Mutating a minibinder against an IrrE N-terminal-like domain protein

The target is an IrrE N-terminal-like domain-containing protein from Thermoanaerobacteraceae, possibly one domain of a longer chain. Its binding site is a largely hydrophobic face of β-strands, bordered by loops and helices.

Target sequence: MNIKTIAEEIYNMYHTRDPREIVNYMGGVVVYTNHLDNNILGLSTVTNNNLWIIGVNSKIHNSQLVRFVIAHEIGHKVLHGLSSDTFLKRNTLFNLGKLENQADEFALNLLYSDEDLKDILEYVGSELFCTAFKINHSVFEKVVRERLLKSEI

Starting binder, 93 residues: NDDKKEQYPPIEASDGSRYKVTFKSKKVGTGKVSKETAIKILKLASKLIKADKIKDPKKREKEIKKLLKKLVKVLKEYYKDKNISEDPTFEEI

Predicted structure:
Amino acid sequence: MNIKTIAEEIYNMYHTRDPREIVNYMGGVVVYTNHLDNNILGLSTVTNNNLWIIGVNSKIHNSQLVRFVIAHEIGHKVLHGLSSDTFLKRNTLFNLGKLENQADEFALNLLYSDEDLKDILEYVGSELFCTAFKINHSVFEKVVRERLLKSEI
Amino acid sequence: NDDKKEQYPPIEASDGSRYKVTFKSKKVGTGKVSKETAIKILKLASKLIKADKIKDPKKREKEIKKLLKKLVKVLKEYYKDKNISEDPTFEEI
Repeated sequence: MNIKTIAEEIYNMYHTRDPREIVNYMGGVVVYTNHLDNNILGLSTVTNNNLWIIGVNSKIHNSQLVRFVIAHEIGHKVLHGLSSDTFLKRNTLFNLGKLENQADEFALNLLYSDEDLKDILEYVGSELFCTAFKINHSVFEKVVRERLLKSEI
Repeated sequence: NDDKKEQYPPIEASDGSRYKVTFKSKKVGTGKVSKETAIKILKLASKLIKADKIKDPKKREKEIKKLLKKLVKVLKEYYKDKNISEDPTFEEI
């Protein structure tokens, strides 16, 4: 399974990188709330396919982080499903790092063009960006390697 | 066949224990969940994540069951509201 290809398919299907538009096209809703635990930036509900809710912690004031949080949750729906039997699994210690890294990889490939990634590297730097967005640096490096180094060959 | 019955969403805790939830579900027409209902669900979902991290297994199980009962109430209200407002043939779960 190639996460870059899956994210490209979503972009090609809806002709947008805007995660709010994508959620709307996919039948979900985004809700901003202060009722999430303080250390949760975002989460999706677990239920059947008729009820998809993305909650975003209203403490986030950085609009680029909000977009990333929403794209991360789209990644969970597309890659991991939102059936009720996966809800706690994706938020447990046993699988947290792998599933979260995959959702972050999806979000990076969905949100950012090659030019956006180059701008991040030039004007922000990978270390500061990954720290601010709570992304494992190895995930960001994988995306850069796959898109910027491979595409230059 | 529309006779599938589910009372609660199925949940598997991090220790591998399972809280099987069954409720009857049918596809509902159009209309998205209200903001008020979505916030109730999100609050309970957030609390479930926190409860799954409780170290004492007996306390963890008690808290998860309590939260699942509340979540079922909210889901029943949601299905009832959608049934009443959108499709006279749609039954509560």

At the outset, the binder's first helix lies across target V31, L43, T45 and I53, with binder L42 in the middle of that patch. Its first strand touches target S84, L88 and K89, and its second helix reaches target N48 and L51. All structures and binding changes here come from a computational model that assesses predicted interfaces, and none is measured. Each mutant is made from the incumbent, the best design so far, and compared with it.

1. The L75N, Y78K mutant is judged far worse than the incumbent in predicted binding. Both positions lie in the binder's second helix, where Y78 rests against target L51 and L75 grazes it. The mutant cannot be placed with confidence. Polar side chains probably make a poor cover for that leucine, though the helix's own packing may also suffer.

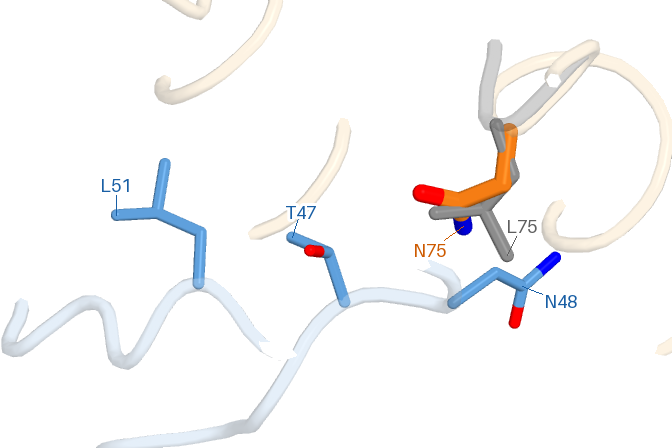
L75N near target T47, N48 and L51, with the old side chain gray, the new one orange and target residues blue. These views use one predicted model apiece and draw its polar contacts as dashes; the text counts only contacts that most of the models share.

2. The predicted affinity of S14A, S46I comes out far behind. Binder S14, in a loop, only brushes target F94, whereas S46, in the first helix, contacts target L36 and hydrogen-bonds to the backbone of target D37. No reliable pose emerges. Isoleucine is bulkier and has no hydroxyl to offer, which makes S46I the likelier cause, although it is not tested alone.

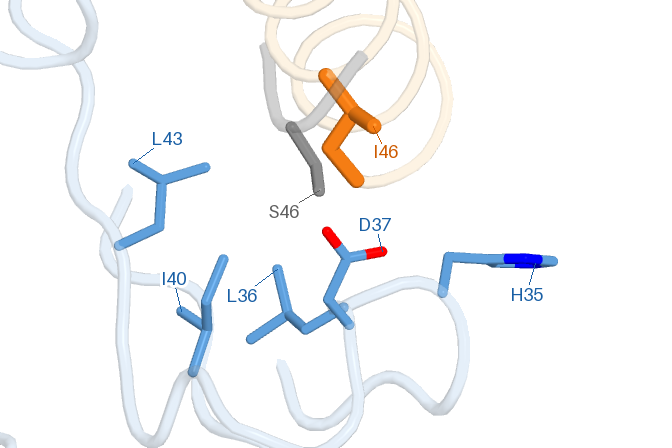
S46I with target H35, L36, D37, I40 and L43.

3. Given I49D and K53M, the model expects diminished binding. In the binder's first helix, I49 lies against target I40, while K53 has no lasting partner. The mutant's placement is uncertain, so I can only infer that a carboxylate is unwelcome beside that isoleucine.

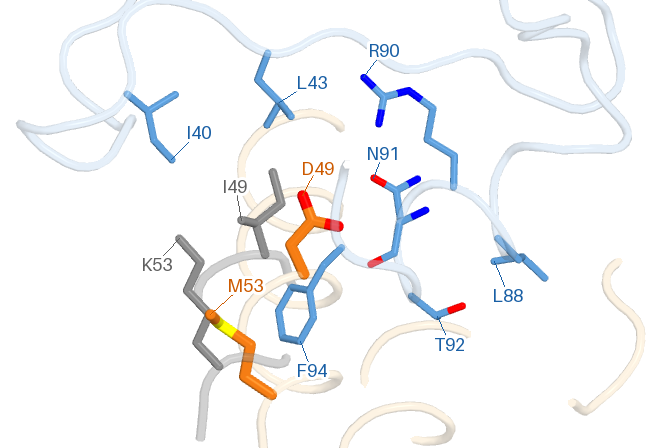
I49D and K53M with target residues including I40, L43, L88 and F94.

4. With V33M and L42M, the binder likely ranks below the incumbent in predicted affinity. Binder V33, in a loop, covers target L51 and I53, and L42 sits among target V31, L43, T45, I53 and G55. The model finds no convincing pose. Methionine is hydrophobic too, so shape may be the issue, with a long, flexible chain fitting less well than a branched one at either position or both.

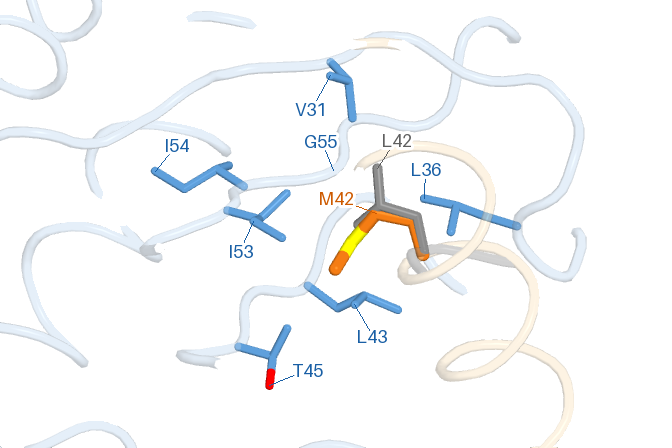
L42M with target residues including V31, L43, T45, I53 and G55.

5. The P9L, E12N mutant is judged far better in predicted binding and becomes the incumbent. The pose shifts, and the binder's first strand changes partners. Position 9 leaves target S84 to pack on target T45, while position 12 trades a salt bridge with target K89 for a backbone-to-backbone hydrogen bond with target S44. Binder I11 moves from target L88 to L43, and binder P10 and S14 gain hydrogen bonds to target T45 and L41, respectively. The first helix gives up some packing on target H35 and T45. The gain plausibly comes from pairing the binder's strand with the target's, but the two mutations share the credit.

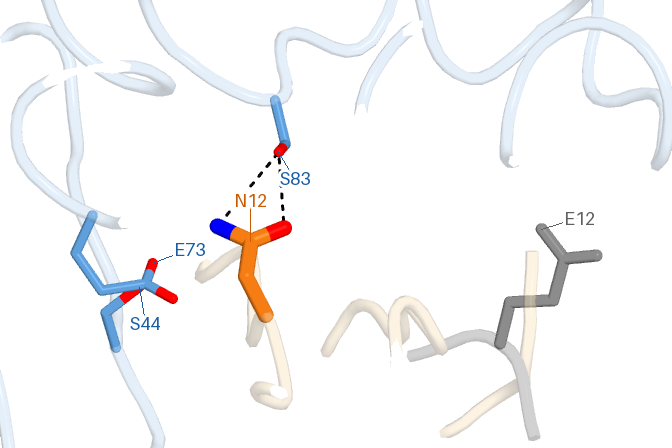
E12N with target S44, E73 and S83, the old binder laid onto the new pose.

6. The modelled affinity of V28L, T30K comes out even, and the incumbent stays. Both are binder loop positions. V28 touches target N49 but L28 does not, and neither threonine nor lysine at 30 holds a contact. This part of the loop seems to contribute little.

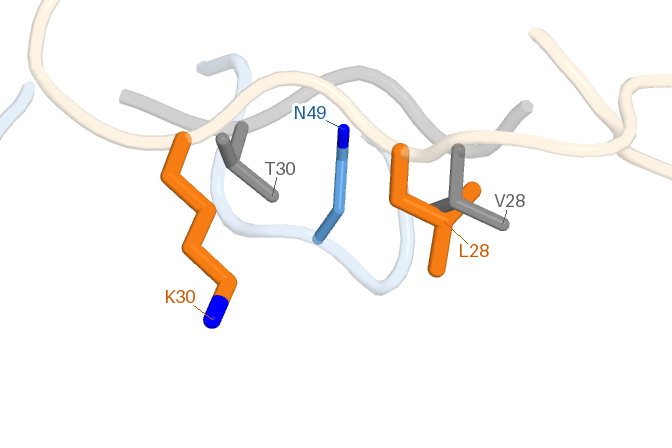
V28L and T30K near target N49.

7. Given S14V and K43H, the model expects essentially unaltered binding, so neither is kept. Valine at binder 14 loses serine's side-chain hydrogen bonds to the backbone of target L41 and G42, but keeps the main-chain bond to G42 and adds packing on target V69. Binder H43 stays against target H35 and gains a hydrogen bond to its backbone. Gains and losses may simply cancel.

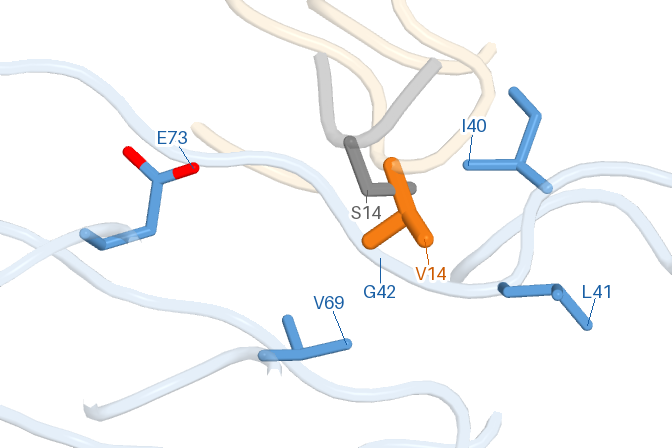
S14V with target I40, L41, G42, V69 and E73.

8. With K43S and I93F, the binder likely ranks alongside the incumbent in predicted affinity, and the pair is set aside. Serine at binder 43 still touches target H35, so lysine's length and charge appear dispensable. At the binder's C-terminus, F93 contacts target L88 where I93 contacted target N91, with no evident benefit.

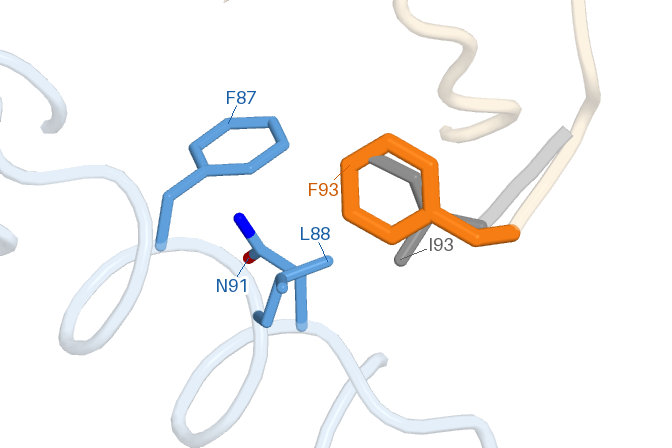
I93F with target F87, L88 and N91.

9. The L9R, A38L mutant is judged far worse in predicted binding. Binder R9 fails to keep leucine's contact with target T45. In the first helix, L38 reaches target V31 as well as I53, which alanine already touched. The pose shifts, separating binder I11 from target L43, binder K32 from target N24 and binder V33 from target V29. Lost packing at 9, extra bulk at 38, or both could be responsible.

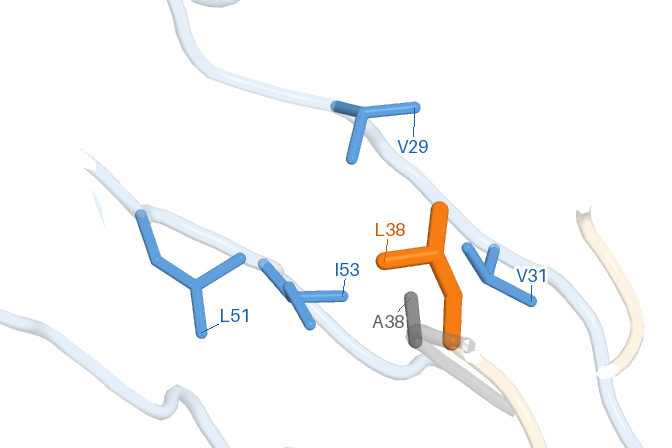
A38L with target V29, V31, L51 and I53.

10. The computed affinity of L9N, Y79H comes out far behind. Binder L9 packs on target T45, whereas Y79, in the second helix, has no stable contact in the incumbent. The mutant has no trustworthy pose. Suspicion falls on the short, polar asparagine, which can hardly replace leucine's nonpolar surface.

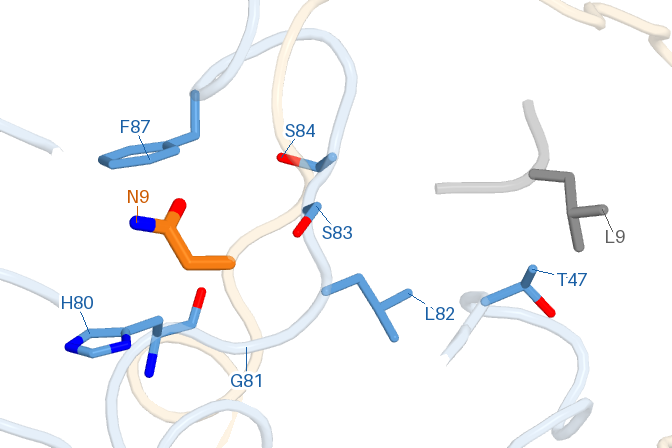
L9N laid onto the earlier design's pose, with target residues including T47, L82, S84 and F87.

11. Given L9V and G16A, the model expects greatly diminished binding. Binder V9 no longer holds target T45, the pose shifts, and binder P10 loses its hydrogen bond to that threonine. Position 16, in the second strand, goes from grazing target L96 and E100 to grazing target T92. Arginine, asparagine and valine at 9 all accompany large losses, which suggests that leucine's reach matters as well as its hydrophobicity, though each comes with a second mutation.

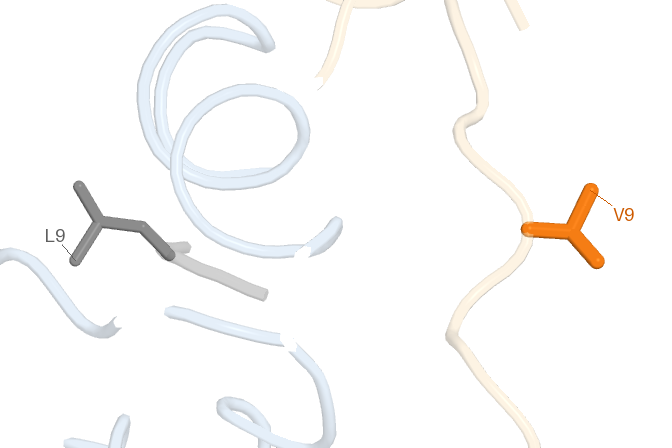
L9V, with the old binder laid onto the new pose and no target residue close enough to be drawn.

12. With P10L and Y19F, the binder likely ranks above the incumbent in predicted affinity, and both mutations are carried forward. Binder P10 packs on target V46 and hydrogen-bonds through its backbone to target T45. L10 instead pairs backbone to backbone with target V46 and packs on target L82, and binder Y8 now pairs with target N48. Leucine has the amide hydrogen that proline lacks, which probably lets the strand pairing extend. Position 19 has no steady target contact before or after, although an indirect effect remains possible.

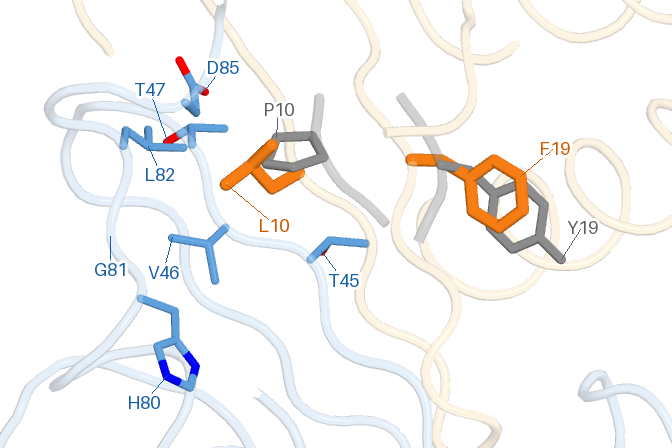
P10L and Y19F with target residues including T45, V46, T47 and L82.

13. The A13S, E91R mutant is judged equivalent in predicted binding and is not retained. Alanine and serine at binder 13 both just skim target I40, G42 and L43. Position 91, in the binder's third strand, stays clear of the target, so it is unsurprising that reversing its charge shows no effect.

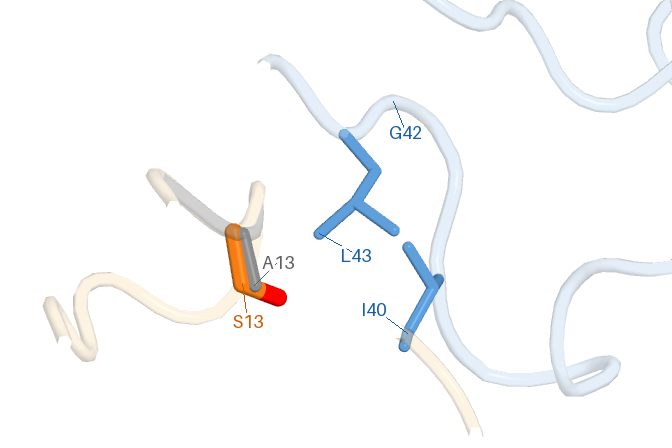
A13S with target I40, G42 and L43.

14. The predicted affinity of G16V, I93Y comes out behind. Binder V16, like the glycine, only grazes the target, while Y93 finds target F87 where I93 now has no partner. Binder residues 13 to 15 gain contacts, but Q7, I11 and N12 lose interactions with target N48, L43 and S44, respectively. An aromatic at 93 was tolerated earlier, and both replacements of G16 occur in weaker mutants. The glycine may therefore help position the neighboring first strand.

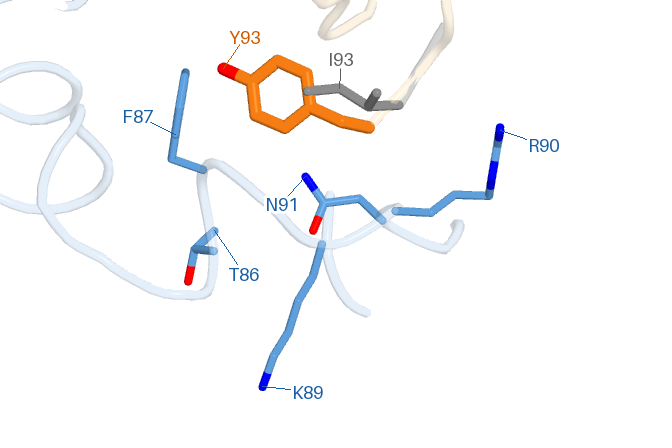
I93Y with target residues including F87, K89 and N91.

15. Given L10I and K32Q, the model expects binding to be about the same, and the incumbent stands. Binder I10 keeps both the backbone bond to target V46 and the packing on target L82, as one would expect if an amide hydrogen and an aliphatic side chain suffice. In the binder's loop, Q32 loses lysine's hydrogen bonds to target N24 and its packing on target G27 and V29, at no apparent net cost.

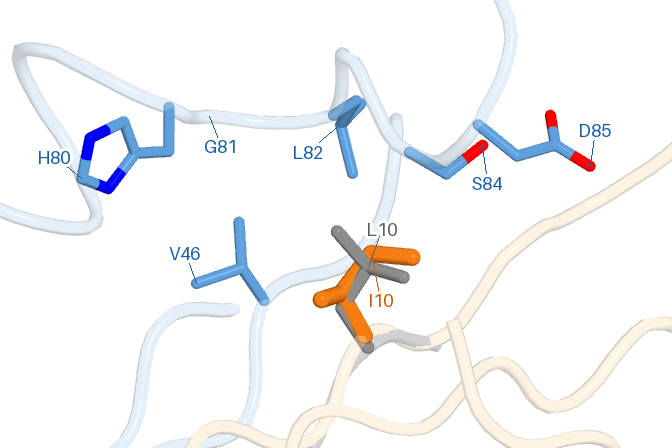
L10I with target residues including V46, H80, G81 and L82.

16. With I11Y and K35E, the binder likely ranks below the incumbent in predicted affinity. Binder Y11 keeps isoleucine's contact with target L43 and spreads onto target T45, while binder L9 loses T45 and Y8 loses its backbone pairing with target N48. In the first helix, position 35 touches target V31 as either lysine or glutamate. The larger ring may be crowding out L9, though the charge reversal could also contribute.

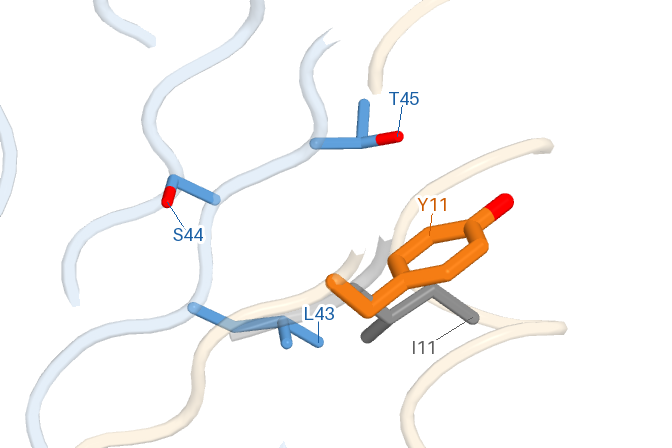
I11Y with target L43, S44 and T45.

17. The K43M, Y78F mutant is judged equivalent in predicted binding and is not adopted. Binder M43 touches target H35, as lysine, histidine and serine do. Binder F78 still lies on target L51, suggesting that the tyrosine's hydroxyl is unnecessary there.

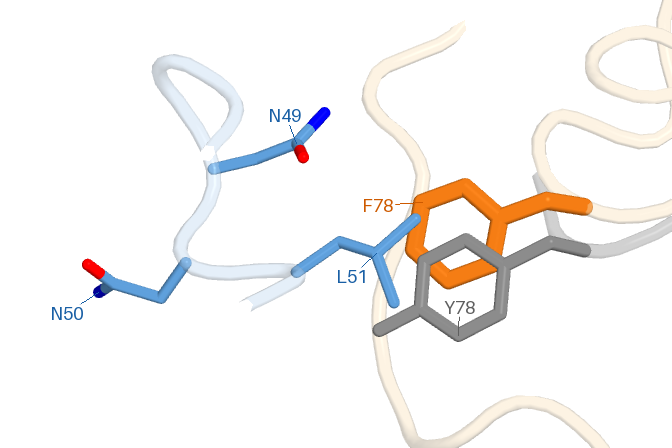
Y78F with target N49, N50 and L51.

The best design overall is mutant 12, which carries P9L, P10L, E12N and Y19F. It is predicted to bind far better than the starting design, with a confidently modelled interface.

Final sequence: NDDKKEQYLLINASDGSRFKVTFKSKKVGTGKVSKETAIKILKLASKLIKADKIKDPKKREKEIKKLLKKLVKVLKEYYKDKNISEDPTFEEI

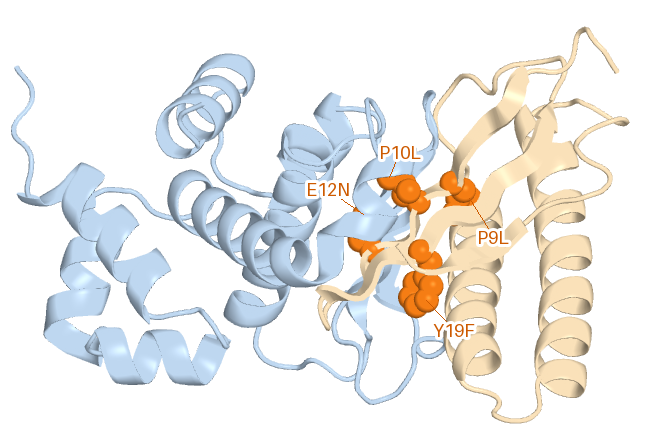
The final complex, with the target pale blue, the binder pale orange and the side chains that differ from the start as orange spheres.

For this target, the predictions favor a binder strand that pairs with the backbone of target G42, S44, V46 and N48, through binder positions 14, 12, 10 and 8. Along it, they favor leucine at 9 against target T45 and T47, leucine or isoleucine rather than proline at 10 against target L82, isoleucine at 11 on target L43, and asparagine at 12 to hydrogen-bond with target S44.

They also favor keeping compact nonpolar side chains at binder V33, A38, I39, I41 and L42, which together cover target V29, V31, L43, T45 and I53. A serine at binder 46 suits the backbone of target D37, and an aromatic ring at binder 78 suits target L51. Binder positions 13, 28, 30, 32, 43 and 91 appear tolerant, and extra contacts from the C-terminus bring no evident reward.

Because the mutations come in pairs, the things to avoid remain inferences: a shorter or polar residue at binder 9, more bulk at 11, 16, 38 or 46, methionine at 33 or 42, and polar replacements at 49, 75 or 78. Above all, the predictions disfavor changes that add a local contact while loosening the paired strand.